Nanobody variants against an Actinomyces VapC toxin

This site asks a binder to cover hydrophobic side chains while accommodating the charges and exposed backbone around them. The target is a VapC family toxin of a type II toxin-antitoxin system from Actinomyces, and the surface in question mixes leucine-bearing helices with loops and strands that carry acidic and basic residues. The binder is a 122-residue nanobody.

Target sequence: MDIILDTNVVAWLLGTGGRRINAPALHTLSDPRNRLWVSSASAYELINKVRLGKWPQAELIALEWNDKLVELDARPLSLEAQDMIAAASLIWEHRDPFDRMISAQAMRRGWALASADHVFKDLHGIALIEC

Starting nanobody: EVQLVESGGGVVQPGRSLRLSCAASGFTFSSYNLHWVRQAPGKGLEWIGNIFPNGFTAYNPSLKSLVTISRDDSTNTLYLQMNSLRAEDTAIYYCARNMRMGYERNSPSSYWGKGTLVTVSS

This is the structural model for those sequences.
Amino acid sequence: MDIILDTNVVAWLLGTGGRRINAPALHTLSDPRNRLWVSSASAYELINKVRLGKWPQAELIALEWNDKLVELDARPLSLEAQDMIAAASLIWEHRDPFDRMISAQAMRRGWALASADHVFKDLHGIALIEC
Amino acid sequence: EVQLVESGGGVVQPGRSLRLSCAASGFTFSSYNLHWVRQAPGKGLEWIGNIFPNGFTAYNPSLKSLVTISRDDSTNTLYLQMNSLRAEDTAIYYCARNMRMGYERNSPSSYWGKGTLVTVSS
């Protein structure tokens, strides 16, 4: 299957932050039959948080973004106009634009989203891998 | 140039343990997600497990109790510990980088060792 990683999961797999990922999720993310994708929205979110001083631990990831994706054997996923339209149109109380963008990218493609954030459980039609 | 070289294979008796090594060069070893895979005679590739840069490991459920993957970032070496070996564990064992589904073994984006043969025989 194809799996979009949310921004925090990218950081955790790279060793930033001390978060443990549960064993079933870790097995799914490790299975070589699955492909990992990281949205351009996550690039902006992470680099912006680092710039604002909200996530200093991720500074090296921000500096070496493309190399870090290669290290995870993850592929970059560009945002298209159709992704942005779908993100803005989601019937979902959650207002965070980055979460809406990555959710829309997953849903439009029939892909899964890997996240630890409980807010995604309230989004109808999302295929969630709970980290 | 990225290079992965497996060693430690050979003939072993059933029930014994064996540790395989994978010496890596040409990339920042400590930063990469790395895999062990095997191929038994006449069969397809079987994923054994991986280790992430954060040190977390995952294993093929059918092998989980039989194998342990570790890494030594100071020597750029990936390890596979195998226990209680059986005849069905006879295979060529490979270490790999960038091996996600949809990548062929000979894909320019994937990096595999040449493998080390393990034969489990009475």
């Amino acid at each position: 299957m194809d799996i979009i990683l949310d921004t925090n999961v990218v950081a955790w797999l790279l060793g930033t932050g001390g978060r443990r990922i549960n064993a079933p999720a870790l097995h799914t993310l490790s299975d070589p039959r699955n492909r990992l994708w990281v949205s351009s929205a996550s690039a902006y979110e992470l680099i912006n948080k680092v710039r604002l001083g909200k996530w200093p631990q991720a500074e090296l990831i921000a500096l070496e973004w493309n190399d870090k994706l290669v290290e995870l054997d993850a592929r970059p996923l560009s945002l298209e106009a159709q992704d942005m339209i779908a993100a803005a149109s989601l019937i979902w109380e959650h207002r965070d634009p980055f979460d809406r963008m990555i959710s829309a990218q997953a849903m439009r493609r029939g892909w899964a989203l890997a996240s630890a954030d409980h807010v995604f459980k309230d989004l109808h039609g999302i295929a969630l891998i709970e980290c | 140039e990225v290079q992965l070289v497996e060693s430690g294979g050979g003939v072993v008796q059933p029930g014994r343990s064996l540790r395989l090594s994978c010496a890596a060069s040409g990339f920042t070893f400590s930063s990469y997600n790395l895999h062990w895979v095997r191929q038994a005679p006449g069969k397809g590739l079987e994923w054994i497990g991986n280790i992430f840069p954060n040190g977390f490991t995952a294993y093929n459920p059918s092998l989980k109790s039989l194998v342990t993957i570790s890494r030594d970032d100071s020597t750029n070496t990936l390890y596979l510990q195998m226990n209680s070996l059986r005849a069905e564990d006879t295979a060529i064992y490979y270490c790999a980088r960038n091996m996600r589904m949809g990548y062929e073994r000979n894909s320019p984006s994937s990096y595999w060792g040449k493998g080390t043969l393990v034969t489990v025989s009475s």

All structures and binding outcomes here are computed, and none is measured at the bench. Numbering is sequential along each chain and follows no antibody scheme. Each candidate is made from the running best and compared with it.

1. Applied to the starting binder, R100K in CDR3 is predicted to be about neutral for binding. The arginine forms a salt bridge with target D73, rests against target L36 and hydrogen-bonds to the backbone of target L29 and D31. Lysine gives these up and sits near the like charge of target R75. Binder N33, H35 and N98 gain hydrogen bonds to D73, which may compensate. The start remains the running best.

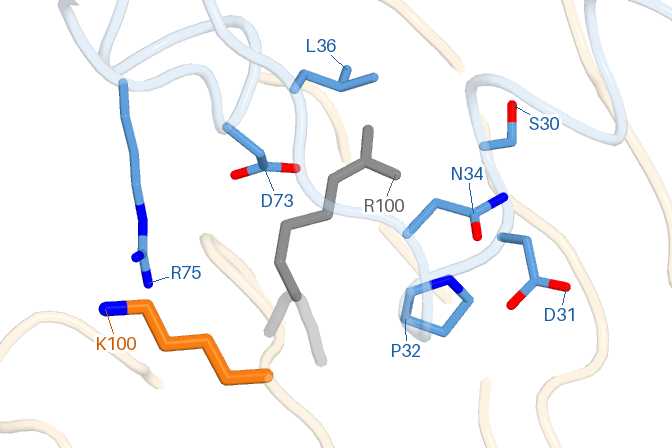
R100K near target D31, L36, D73 and R75, with the old side chain gray, the new one orange and target residues blue. Throughout, dashed lines are the polar contacts of just the one model drawn; the text follows the consensus of the predictions, so the two can differ.

2. Predicted binding after A58Q in CDR2 is much weaker. The alanine methyl lies against target L26, and with glutamine the complex has no reliable placement. A longer, polar side chain probably fits poorly against this helix, though no trustworthy structure confirms it. A58 stays.

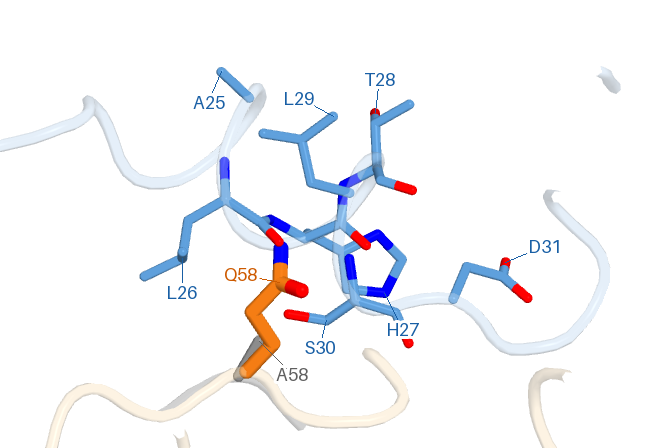
A58Q laid onto the earlier design's pose, beside target L26, H27 and S30.

3. Under F56Q in CDR2, the modelled affinity moves sharply upward. Glutamine keeps the ring's contacts with target R20 and L26 and adds a hydrogen bond to the backbone of target I21. Nearby, binder F52 reaches target L29, and binder P53 meets target L14 and L72. The amide likely suits this loop because it satisfies a backbone group that phenylalanine cannot. This candidate becomes the running best.

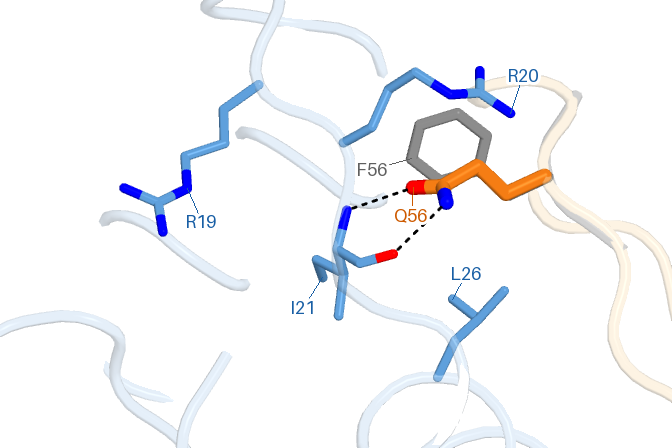
F56Q with target R19, R20, I21 and L26.

4. Together, N50W, Q56T and Y59E in CDR2 are predicted to make the nanobody bind far worse. In the running best, N50 hydrogen-bonds to target S30, Q56 to the backbone of target I21, and the Y59 backbone to target H27. The variant cannot be placed with confidence. Tryptophan may crowd S30 and threonine may fall short of I21, but the effects cannot be separated. None is kept.

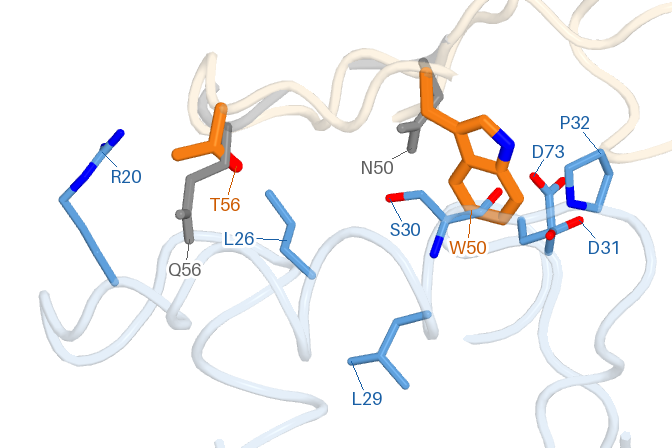
N50W and Q56T laid onto the earlier design's pose, near target R20, L26 and S30.

5. The swap Q56I is predicted to be strongly detrimental to binding. Isoleucine still touches target L26 but loses target R20 and the hydrogen bond to target I21. Binder N50 and F52 also lose packing around target S30. With both phenylalanine and isoleucine well behind glutamine, hydrophobic contact alone seems a poor substitute for polar reach here. Q56 stays.

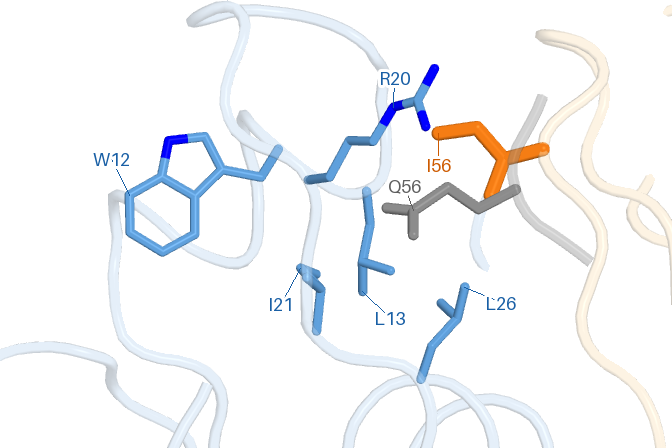
Q56I with target R20, I21 and L26.

6. Computed binding after S31F in CDR1, with F52V and Q56E in CDR2, is much weaker. Beforehand, S31 touches target E71, F52 covers target L13, L26, L29 and S30, and Q56 bonds to target I21. No dependable complex emerges afterward. Valine may underfill the leucine patch, and glutamate lacks the amide's hydrogen-bond donor, but no single swap can be blamed. The running best is unchanged.

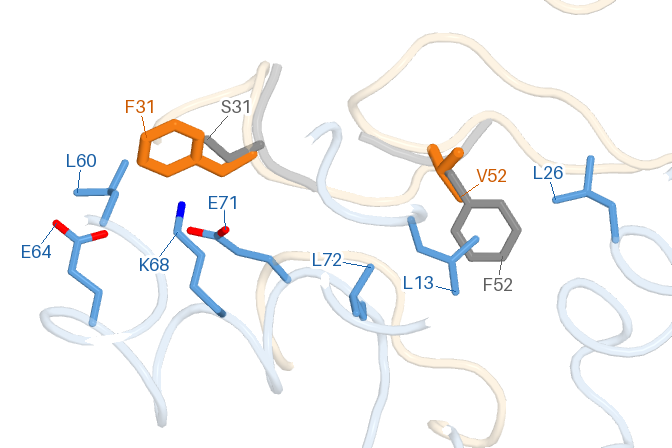
S31F and F52V laid onto the earlier design's pose, near target L13, L26, K68 and E71.

7. Under P53W in CDR2, the expected affinity drops steeply. Proline sits against target L14 and L72, whereas tryptophan lies on target G15 and hydrogen-bonds to the backbone of target W12. Although new contacts appear elsewhere, CDR1 loses contacts with target V70 and E71, including binder N33's backbone hydrogen bond to E71. The bulky ring appears to shift the binder's seating. P53 stays.

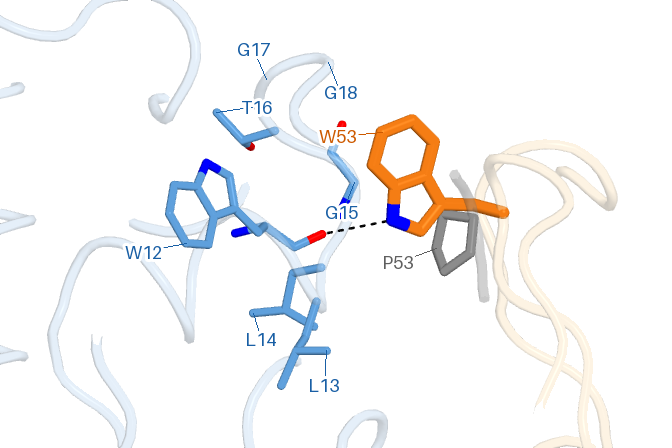
P53W, with the old binder laid onto the new pose, beside target W12, L14 and G15.

8. The CDR3 swap M101D is predicted to make the nanobody bind better. Methionine only grazes target P32 and R35, while aspartate forms a salt bridge with target R75. Trading a little-used hydrophobic side chain for a complementary charge plausibly explains the gain. The running best now carries F56Q and M101D.

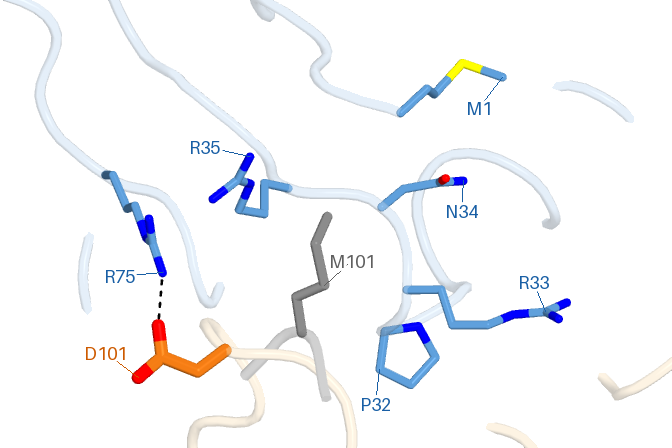
M101D with target P32, R35 and R75.

9. Applied to this binder, N33L in CDR1 is predicted to be roughly neutral. Leucine keeps the backbone hydrogen bond with target E71 and the contact with target L72, but cannot make asparagine's side-chain bond to target D73. Binder H35 and N98 also lose bonds to D73, while the backbone of binder R100 gains one. The asparagine amide therefore seems dispensable. The running best keeps N33.

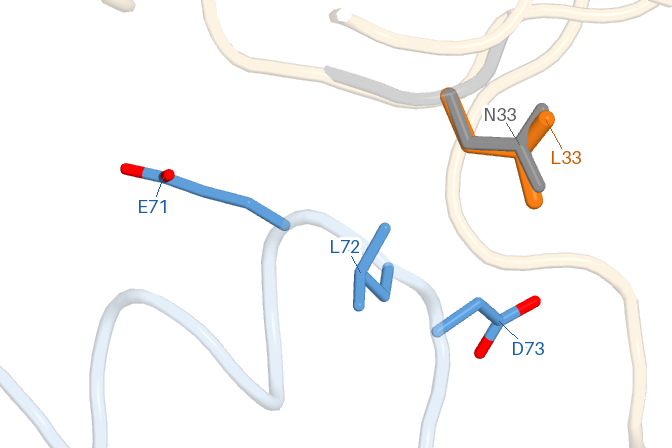
N33L with target E71, L72 and D73.

10. Modelled binding after N33Y, R100K and Y103N is weaker. Tyrosine at 33 bonds to the backbone of target L72, but the hydrogen bonds from this position to target E71 and D73 disappear. Asparagine at 103 gives up most of the ring's contact with target P32 and R33. Lysine gains backbone partners at target L29, D31 and N34, so the cost may lie at 33 or 103, though neither is isolated. All three are set aside.

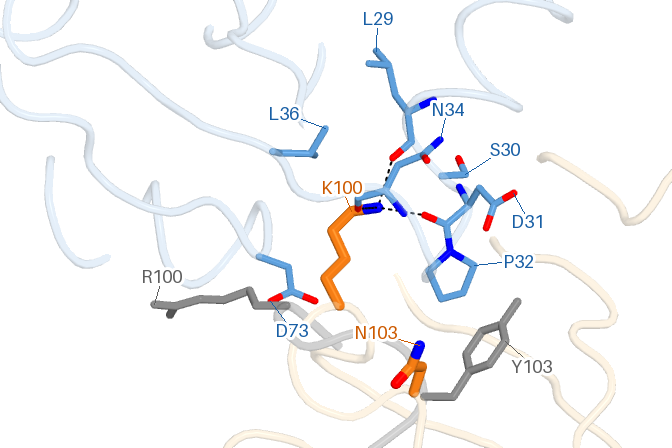
R100K and Y103N with target L29, D31, P32, N34 and D73.

11. Under P53I, the predicted affinity moves far downward. Isoleucine holds target L14 but loses target L72. Binder N33 also loses its contacts with target E71, L72 and D73, and a new salt bridge from binder R100 to D73 does not make up for it. Both replacements of P53 disturb CDR1, suggesting that the compact, rigid proline lets the neighboring loops seat together. Proline is retained.

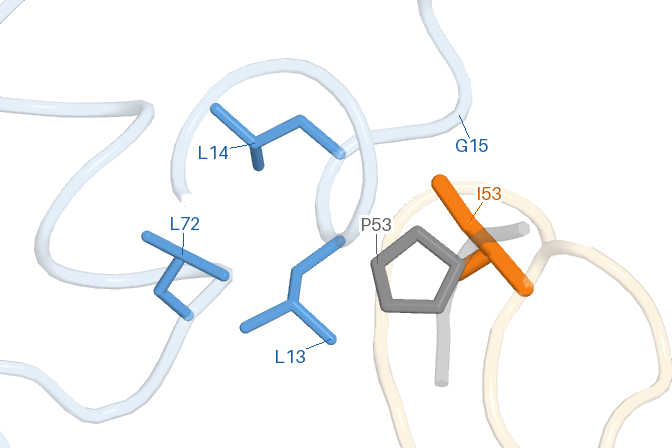
P53I with target L13, L14, G15 and L72.

12. In combination, H35F in CDR1 and M99R and G102N in CDR3 are expected to make the nanobody bind much worse. Phenylalanine loses histidine's hydrogen bond to target D73, and binder N33, W47 and N50 lose contacts too. Yet R99 keeps methionine's contact with target P32 and adds a salt bridge to D73, while N102 bonds to target R75. These mixed changes do not readily explain so large a fall. The running best stands.

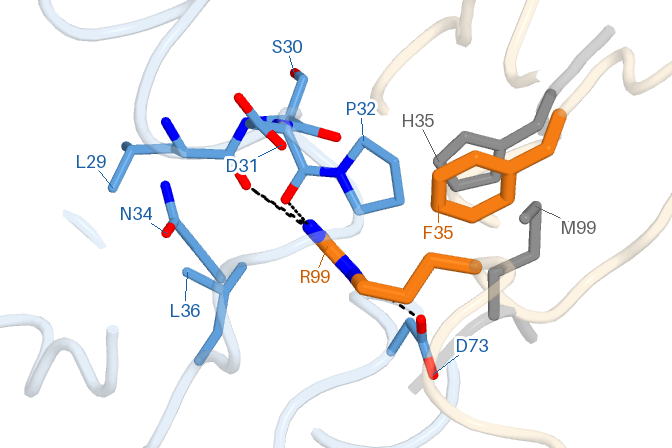
M99R and H35F with target S30, P32, L36 and D73.

13. The set N33D, R100D and G102Y is predicted to be severely detrimental to binding. In the running best, N33 and R100 both contact target D73, and G102 just brushes target P32. The variant yields no convincing bound arrangement. Repulsion between the new carboxylates and the acidic stretch at target E71 and D73 is plausible, as is strain from replacing a flexible glycine. Nothing carries forward.

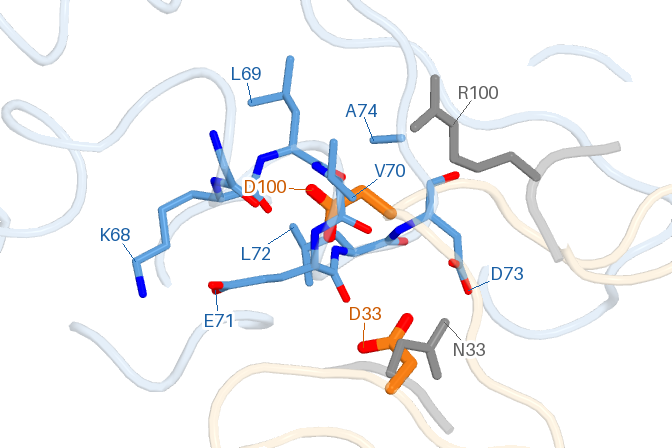
R100D and N33D laid onto the earlier design's pose, near target V70, E71, L72 and D73.

14. Predicted binding after H35L is weaker. Leucine touches target P32 in place of histidine's hydrogen bond to target D73. Binder N33 and N98 also lose hydrogen bonds to D73, although binder R100 gains a salt bridge with it. A polar neighbor probably suits this carboxylate better than a hydrocarbon does, which also fits the candidate containing H35F. H35 stays.

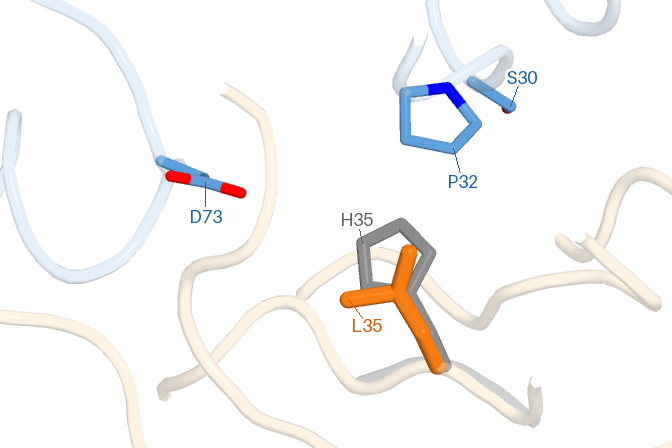
H35L with target S30, P32 and D73.

15. Under Y32F, R100K and D101A, the computed affinity hardly moves. Phenylalanine preserves tyrosine's packing against target V70 and E71, so the hydroxyl seems unnecessary for that contact. Lysine loses arginine's contact with target D73, and alanine loses the salt bridge to target R75. Removing R100 from beside the like-charged R75 might offset these losses, but the contacts do not settle it. The running best is kept.

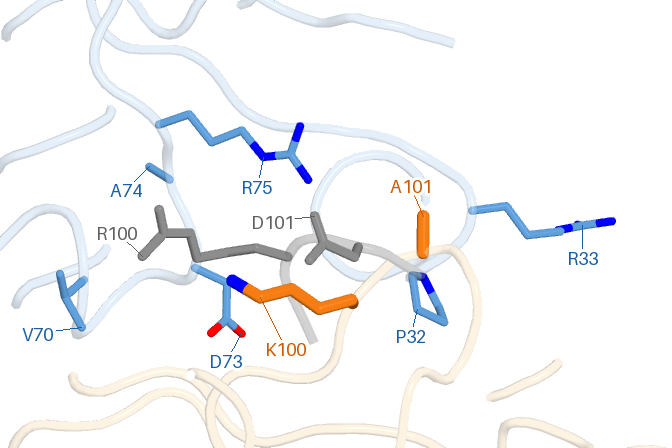
R100K and D101A with target P32, R33, D73 and R75.

16. The CDR1 swap Y32K is predicted to make the nanobody bind worse. Lysine stays against target E71 without forming a salt bridge and loses target V70. Binder S31 gains a hydrogen bond to E71, but binder N98 loses its bonds to the V70 backbone and target D73. An aromatic face apparently serves this helix better than a flexible positive charge. Y32 stays.

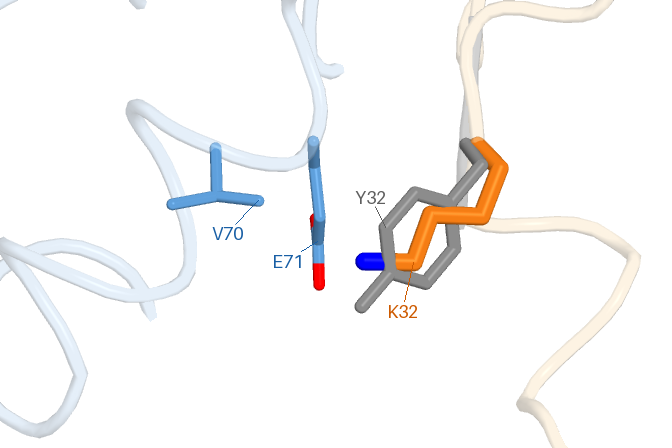
Y32K with target V70 and E71.

17. Applied together, N33L and L34M in CDR1 and N106P in CDR3 are predicted to be beneficial for binding. L33 keeps target E71 and L72 but releases target D73, where binder R100 gains a salt bridge and a backbone hydrogen bond. Binder H35 and W47 lose contacts. Positions 34 and 106 make no lasting target contact before or after. Since N33L alone is about neutral, the other swaps may help through internal packing or loop shape, though neither is isolated. This candidate becomes the running best.

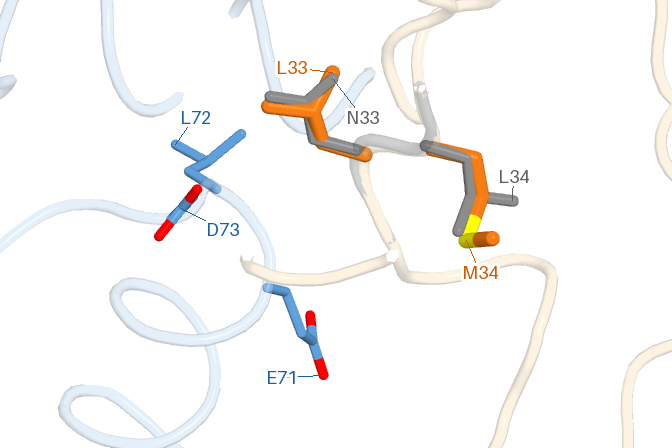
N33L and L34M with target E71, L72 and D73.

The best design overall is candidate 17, which carries N33L, L34M, F56Q, M101D and N106P. It is predicted to bind far better than the start, with a confidently modelled interface.

Final nanobody: EVQLVESGGGVVQPGRSLRLSCAASGFTFSSYLMHWVRQAPGKGLEWIGNIFPNGQTAYNPSLKSLVTISRDDSTNTLYLQMNSLRAEDTAIYYCARNMRDGYERPSPSSYWGKGTLVTVSS

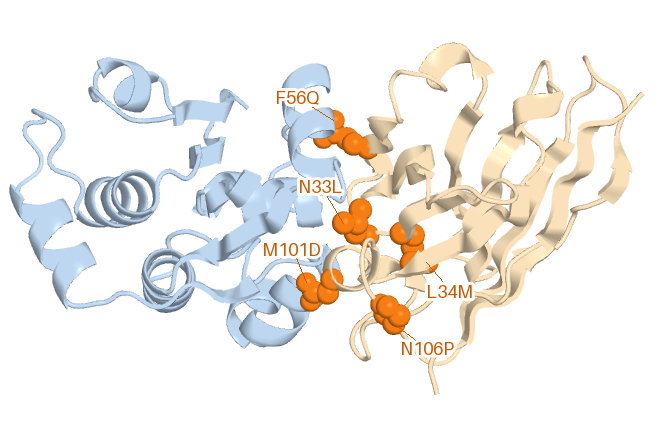
The whole final complex, with the target pale blue, the binder pale orange and the side chains that differ from the start as orange spheres.

Against this target, the predictions favor a closely fitted CDR2: proline at 53 against target L14 and L72, a small residue at 58 against target L26, and glutamine at 56 to reach the backbone of target I21. Binder F52 covers target L13 and L26, while binder N50 and N54 supply hydrogen bonds, although none of these three is tested alone.

Along the target stretch from V70 to R75, they favor an aromatic ring at binder position 32, asparagine or leucine at 33 with its backbone bond to target E71 intact, and histidine at 35. Arginine at 100 pairs with target D73 in the final model, though lysine is tolerated. Aspartate at 101 complements target R75 and is preferred to methionine, without appearing essential. M34 and P106 are supported only as a set with L33.

The predictions disfavor large hydrophobic residues at 53, purely hydrophobic ones at 35 or 56, glutamine at 58 and lysine at 32. Acidic residues beside target D73 are also suspect, on the evidence of a combined swap only. Added contacts are no guarantee, since several candidates gain a salt bridge and still fall in predicted binding.